Client: What surface does the binder cover on this target, a DUF2383 domain-containing protein from Pseudomonadota? The starting design is a 63-residue minibinder.

Target: MDSNNPTFGTTASTNGASMNGASVTGGDPDGDVTVLNTLIATLLDSVEGYQTSAEDVDNEQYRRIFLDRARERQSVVTKLQAAVGQLGGNPEDDSSTMGAIHRAFVDLKSAVMGRDDKAIINEVERGEDYLKEKFETAMNNADLSAIARQAVNEAWGSVREGHDQMRNLKHGLAR

Starting binder: DEKEERIELLEKIADTMFKIILKEIEKAAEKSGGDNPEEVKDFAKDGLKFMAEWMADLIEDLL

Co-folded model of the target and the binder:
């Protein structure tokens, strides 16, 4: 009832029968787990990206910001992994193949154009845009259960804050 | 001249990025064993979109 009438019991699926064996309406536990694990893999990409960027950046303030964000994102990963476990799934613990592509592109650009701090911040900010898009897709998934939806919503604050922080750093370098 | 060198650099970067994406698509397809073609297609779409965004930024940075 938290949502409008179209979301509760009035969808094409059977009302009470589809809810047998689960206290939460909406969503297939396997679908929830797939969504959460996609986000976990993408967040692990973010952790690795911040750690790598901290190693590469020259500015000590940026290094500290990146390391702090890596730790904060690891905390978010742990919370999402717990939600996957609550749903009976196997929590993702590896970064995504897209993260491997992103890291390879960062390394390629650095080798060719140099490794200045502006380039590093630009690429970190790009990674934050991708993460934000993945979260927005998950938040728009009407089929998420209450457990999965709550976990995504709780993580969204971190994603938004990290995105805005990196965008502000990028804008500060434009001066 | 300097512009010609930057264009050659863009060509090398684009070639390498494309090879990286194709290799990862091949890995995703092998991992799937043909059982999940929608997942492989979605991955390929994401990879190509990501490359396009990177190339646009590289062009802006180099030219």
């Amino acid at each position: 009832m938290d949502s409008n009438n179209p979301t509760f019991g009035t969808t094409a699926s059977t009302n009470g029968a589809s809810m047998n064996g689960a206290s939460v309406t909406g969503g297939d536990p396997d679908g929830d787990v797939t969504v959460l694990n996609t986000l976990i893999a993408t967040l692990l990409d973010s952790v690795e990206g911040y750690q790598t960027s901290a190693e590469d950046v020259d500015n000590e303030q940026y290094r500290r910001i990146f390391l702090d964000r890596a730790r904060e994102r690891q905390s978010v990963v742990t919370k999402l992994q717990a939600a996957v476990g609550q749903l009976g799934g196997n929590p993702e613990d590896d970064s995504s193949t897209m993260g491997a592509i992103h890291r390879a592109f960062v390394d390629l650009k650095s080798a060719v154009m140099g490794r200045d701090d502006k380039a590093i911040i630009n690429e970190v900010e790009r990674g934050e845009d991708y993460l934000k898009e993945k979260f927005e897709t998950a938040m728009n998934n009407a089929d998420l259960s209450a457990i999965a939806r709550q976990a995504v919503n709780e993580a969204w604050g971190s994603v938004r804050e990290g995105h805005d922080q990196m965008r502000n750093l990028k804008h500060g370098l434009a001066r | 001249d300097e512009k010609e060198e930057r264009i050659e650099l863009l060509e090398k970067i684009a070639d390498t990025m494309f090879k990286i994406i194709l290799k990862e698509i091949e890995k995703a397809a092998e991992k799937s064993g043909g059982d999940n073609p929608e997942e492989v297609k979605d991955f390929a779409k994401d990879g190509l979109k990501f490359m396009a965004e990177w190339m646009a930024d590289l062009i802006e940075d180099l030219l």

Consultant: It covers a helical face, where the target's M98, I101, F105, L108 and V112 form a hydrophobic strip bordered by charged K109, R126, E133 and K134. Both binder helices lie against it. Every residue we discuss from 97 upward is the target's, and lower numbers are the binder's. All structures and binding effects here are computed, not measured.

Client: What happens with L to I at position 9, D to Y at position 46 and G to P at position 47?

Consultant: This mutant is predicted to weaken binding, and its placement is uncertain. In the parent, meaning the best design so far, L9 touches V112, G47 grazes M98, and D46 forms a salt bridge with K134. Tyrosine removes that charge and proline can disrupt a helix, but their effects cannot be separated.

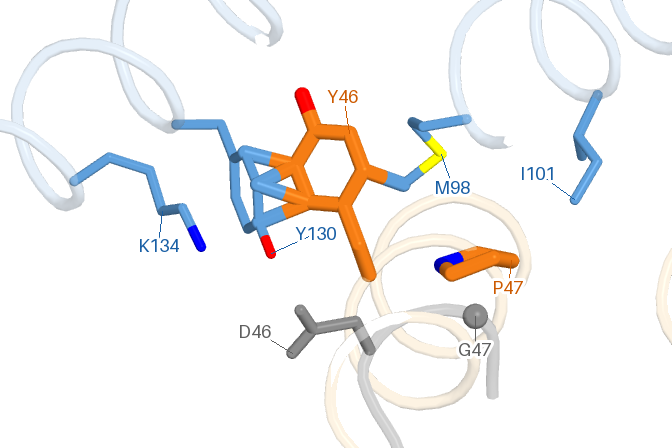
D to Y at position 46 and G to P at position 47 near the target's M98, Y130 and K134, with old side chains gray, new ones orange and target residues blue. Only one of the repeated predictions is pictured each time, with dashes for its possible hydrogen bonds; some don't hold up in repeat predictions, and the text doesn't count them.

Client: And M to F at position 17?

Consultant: It is predicted to impair binding. M17, on the first helix, rests against F105, and the mutant has no reliable pose. A rigid ring may fit poorly where a flexible chain sits.

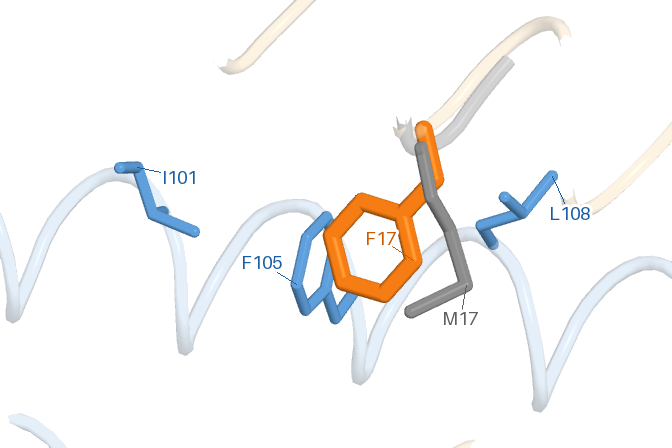
M to F at position 17, overlaid on the parent's pose, near the target's I101, F105 and L108.

Client: What about F to L at position 50?

Consultant: Predicted binding is about unchanged, so the parent stays. F50, on the second helix, lies against M98, H102, F105 and R126. The ring may be dispensable, though leucine's own contacts are too uncertain to describe.

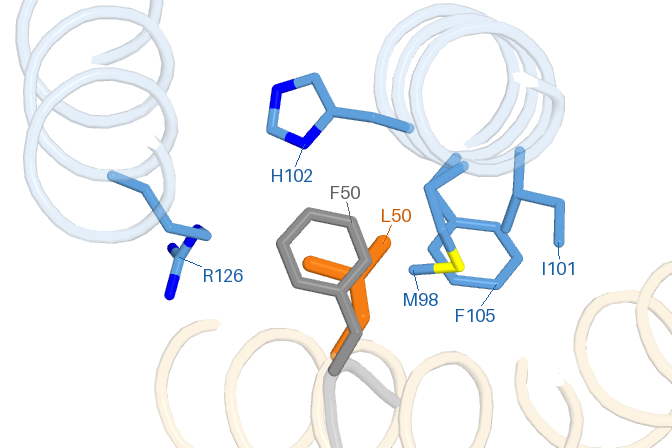
F to L at position 50, with the target's M98, H102, F105 and R126.

Client: W to Y at position 54?

Consultant: That is predicted to strengthen binding greatly, and it becomes the parent. Tyrosine keeps tryptophan's contacts with F105, V106, K109 and R126, leaves E123, and adds a hydrogen bond to H102. Elsewhere, M17 reaches L108 and D46 hydrogen-bonds to Y130, while I13 loosens from L108, D61 loses its salt bridge to K109, and L62 leaves M113. The smaller side chain may let the binder settle differently.

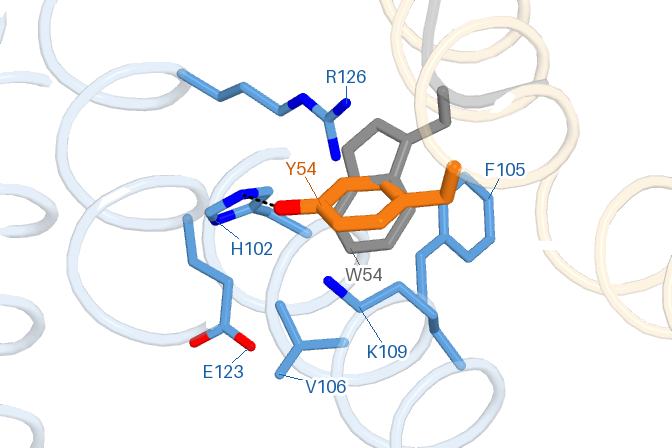
W to Y at position 54, with the target's H102, F105, K109 and R126.

Client: How about L to K at position 9, I to M at position 13 and L to A at position 58?

Consultant: Together they are predicted to weaken binding sharply. K9 still touches V112, and M13 reaches further onto L108, K109 and V112. However, A58 keeps only M113, where leucine also covered K109 and V112, and D57 loses its bonds to K109 and N122. Lost packing at 58 is a plausible cause, though not an isolated one.

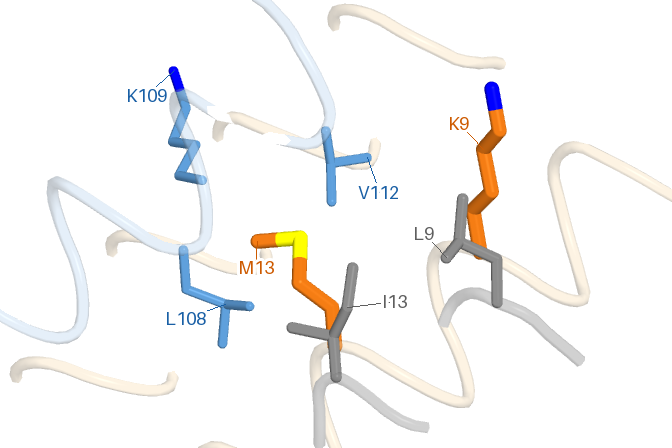
I to M at position 13 and L to K at position 9, with the target's L108, K109 and V112.

Client: E to W at position 53?

Consultant: The replacement is predicted to impair binding severely. E53 lies against R126, with a hydrogen bond involving the backbone. Tryptophan touches R126 and D129 but loses that bond, and D57's bond to N122 also goes. A bulky ring seems ill suited to this charged edge.

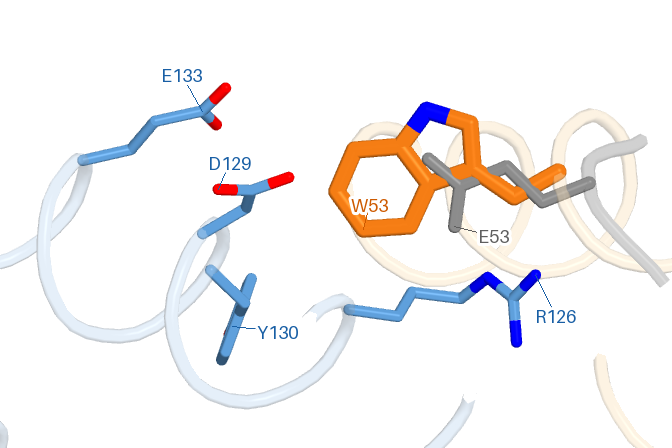
E to W at position 53, with the target's R126, D129 and E133.

Client: Take D to E at position 35, D to S at position 46 and L to K at position 62.

Consultant: These are predicted to weaken binding greatly, leaving the pose unresolved. D35 is a loop residue without lasting target contact. Serine cannot reproduce D46's salt bridge to K134, and lysine brings charge where L62 meets hydrophobic V112. Either could contribute.

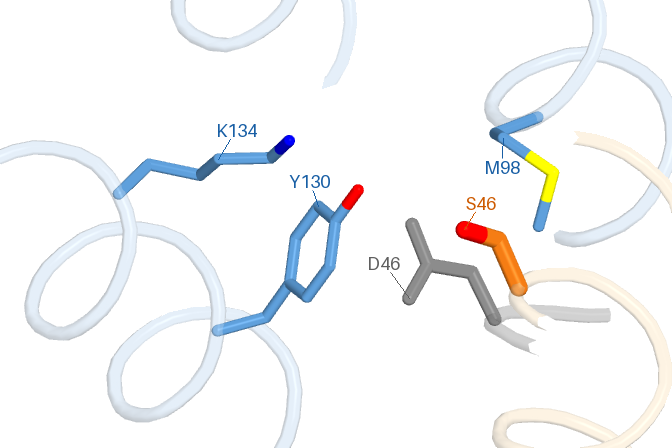
D to S at position 46, with the target's M98, Y130 and K134.

Client: K to R at position 49?

Consultant: No real change in binding is predicted, and the parent is retained. Both side chains form a salt bridge with E133, so either positive residue appears to serve.

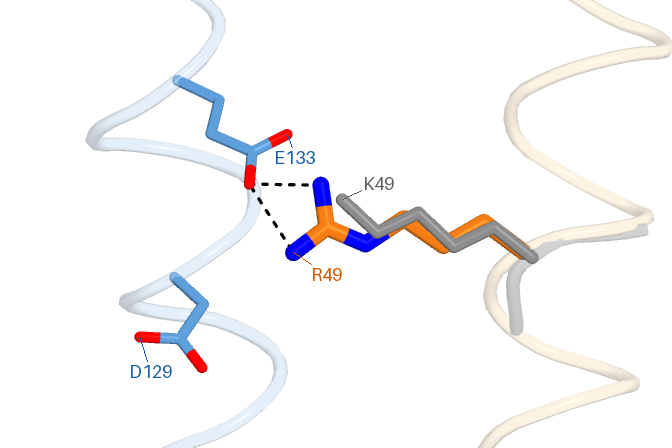
K to R at position 49, with the target's D129 and E133.

Client: What of R to N at position 6, F to M at position 50 and Y to I at position 54?

Consultant: The combination is predicted to improve binding, and all three carry forward. Position 6 has no persistent target contact either way. M50 keeps M98, H102 and F105 but leaves Y130. I54 keeps F105, K109 and R126 while giving up V106 and H102, so tyrosine's hydrogen bond is not essential. D57 also ends up near the like-charged E123. Smaller hydrophobic residues may fit better, but the contacts don't explain the gain or single out one replacement.

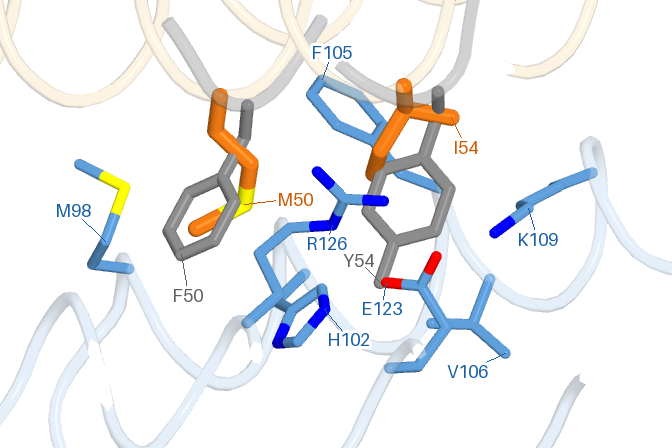
Y to I at position 54 and F to M at position 50, with the target's M98, H102, F105, K109 and R126.

Client: Now D to K at position 35, M to A at position 51 and E to D at position 53?

Consultant: Predicted binding stays about level, and none is kept. Position 35 remains away from the target, and A51 touches F105 as methionine did. The shorter D53 only brushes R126, with which E53 forms a salt bridge. That bridge may be optional, unless the other replacements compensate.

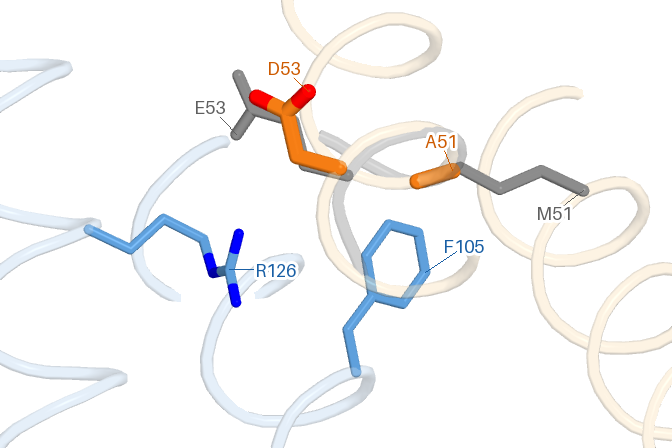
M to A at position 51 and E to D at position 53, with the target's F105 and R126.

Client: D to T at position 57?

Consultant: This one is predicted to impair binding heavily. D57 forms salt bridges with K109 and R126 and a hydrogen bond with N122. With neutral threonine, no dependable pose emerges. The acid's attractions apparently outweigh any repulsion from E123.

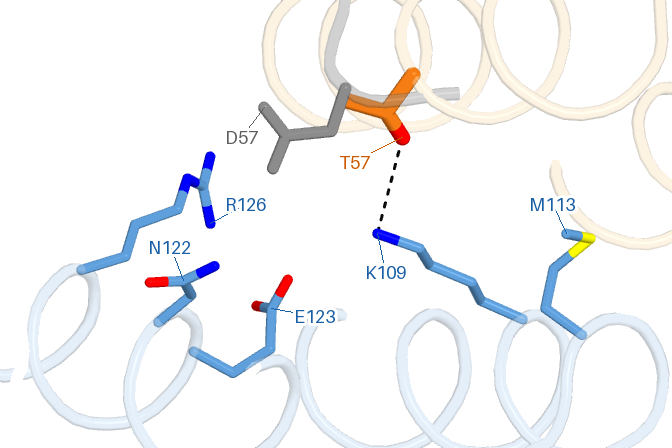
D to T at position 57, with the target's K109, N122, E123 and R126.

Client: D to N at position 61?

Consultant: Binding is predicted to be much the same, so the parent stands. Aspartate and asparagine both touch M113. D61 has no salt bridge in this parent, which probably makes its charge expendable.

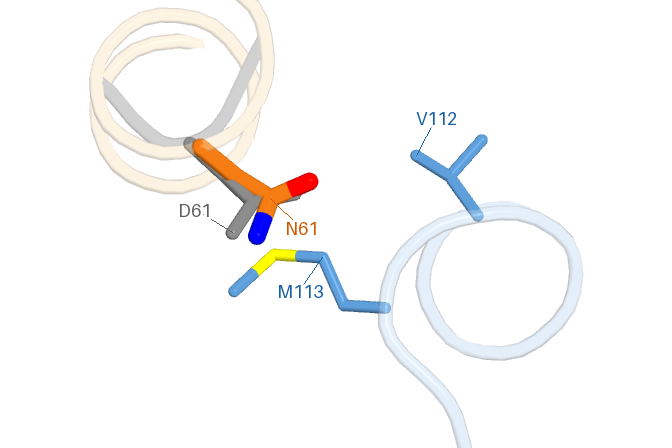
D to N at position 61, with the target's V112 and M113.

Client: And I to F at position 20?

Consultant: It is predicted to weaken binding substantially. I20 sits against F105. Phenylalanine adds I101 and A104, while E24 loses touch with T97. The ring may wedge the first helix out of place, so touching more of the target need not help.

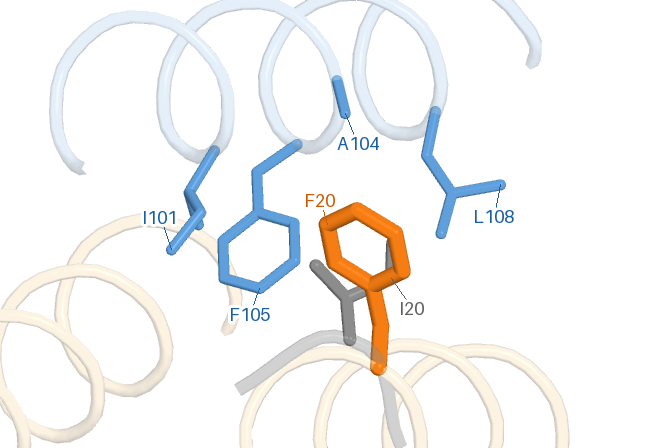
I to F at position 20, with the target's I101, A104 and F105.

Client: F to I at position 43?

Consultant: This mutant is predicted to strengthen binding and takes over as parent. F43, early in the second helix, touches T97, M98 and I101, whereas isoleucine touches only T97. Relief of crowding is possible, but the contacts alone don't account for the gain.

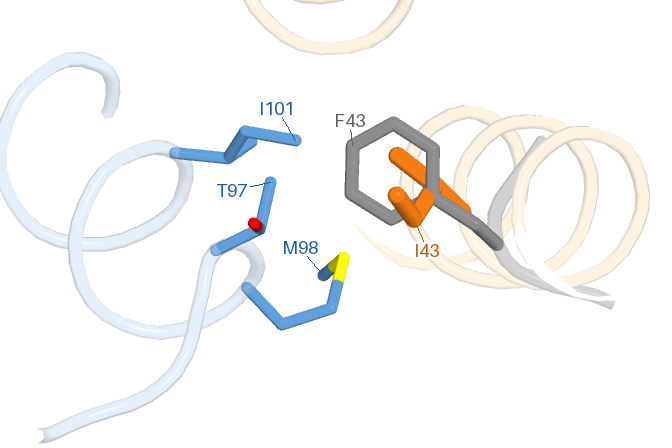
F to I at position 43, with the target's T97, M98 and I101.

Client: L to H at position 58?

Consultant: That is predicted to impair binding greatly, with no trustworthy placement. L58 nestles against V112, M113 and K109. A polar ring is probably a poor substitute in this largely hydrophobic spot.

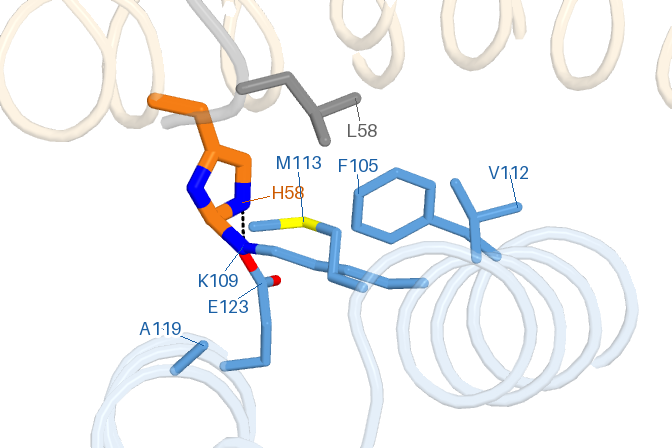
L to H at position 58, with the target's K109, V112 and M113.

Client: G to N at position 47?

Consultant: The replacement is predicted to weaken binding drastically, and the pose is again in doubt. G47 lightly contacts M98 and F105. There may be little room for a side chain, which would also fit the earlier mutant containing proline here.

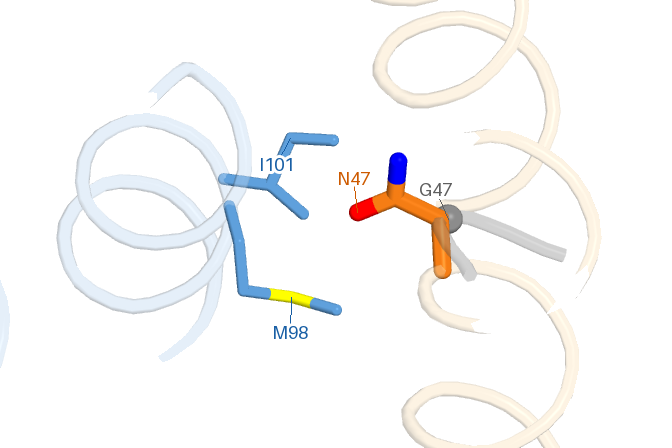
G to N at position 47, with the target's M98 and I101.

Client: What about E to D at position 24, L to V at position 58 and D to Q at position 61?

Consultant: As a set, they are predicted to impair binding strongly. D24 still touches T97 and I101, and Q61 still touches M113. V58 keeps K109 but falls short of V112 and M113. L9 gains V112, and D57 loses its bond to N122. Shortening 58 is the likeliest cause, echoing the mutant with alanine there, though neither isolates it.

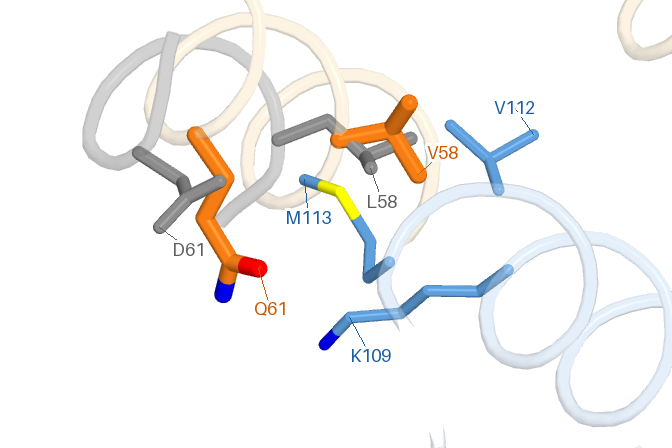
L to V at position 58 and D to Q at position 61, with the target's K109, V112 and M113.

Client: M to I at position 17?

Consultant: It is predicted to weaken binding considerably. M17 spans F105 and L108, and the mutant cannot be placed with confidence. Since phenylalanine also fares poorly, methionine's long, unbranched shape probably matters beyond its hydrophobicity.

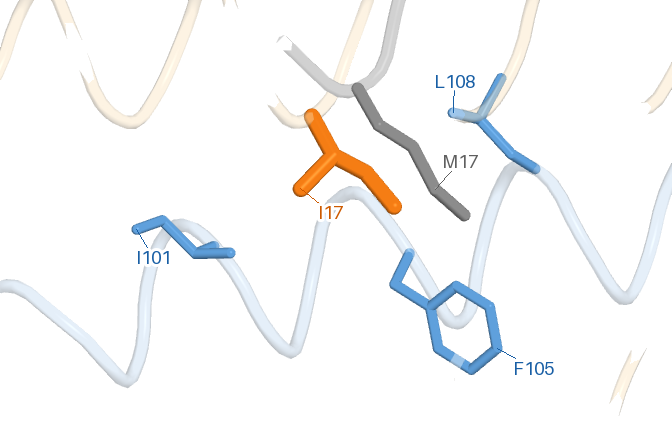
M to I at position 17, with the target's I101, F105 and L108.

Client: I to D at position 54?

Consultant: This is predicted to impair binding severely, and its pose is unreliable. I54 lies against F105, K109 and R126. Although the latter two are positive, aspartate probably sacrifices hydrophobic packing and puts a charge beside F105.

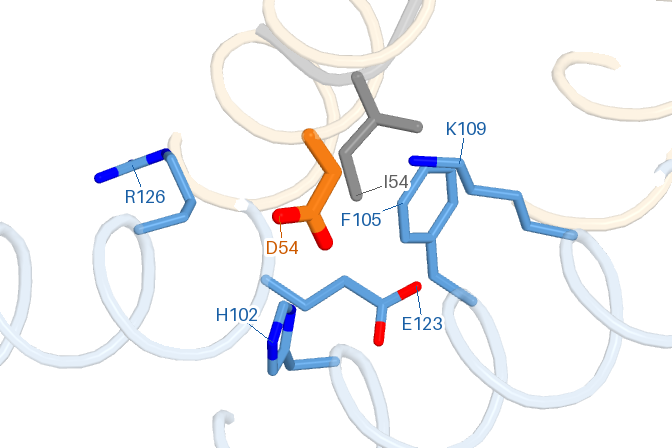
I to D at position 54, with the target's F105, K109 and R126.

Client: Which design is best overall?

Consultant: The current parent, which is predicted to improve binding greatly over the start and has a confidently modelled interface. It carries R to N at position 6, F to I at position 43, F to M at position 50 and, by way of tyrosine, W to I at position 54.

Final binder: DEKEENIELLEKIADTMFKIILKEIEKAAEKSGGDNPEEVKDIAKDGLKMMAEIMADLIEDLL

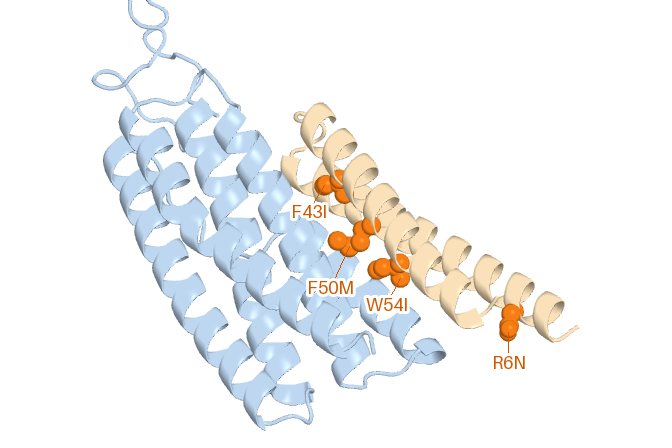
The whole final complex, with the target pale blue, the binder pale orange and side chains that differ from the start as orange spheres.

Client: So what does this target want from a binder?

Consultant: The predictions favor moderately sized hydrophobic side chains around the target's F105: methionine at binder position 17, isoleucine at 20, and methionine at 50 paired with isoleucine at 54. They also favor isoleucine at 43, glycine at 47, and leucine at 58 to reach V112 and M113.

Along the charged border, they favor aspartate at 57 for K109 and R126, and probably aspartate at 46 for Y130 and K134. Position 49 accepts lysine or arginine opposite E133, and 61 tolerates asparagine.

They argue against large rings at 17, 20 and 53, isoleucine at 17, an acid at 54, added bulk at 47, loss of charge at 57, and polar or probably shorter residues at 58.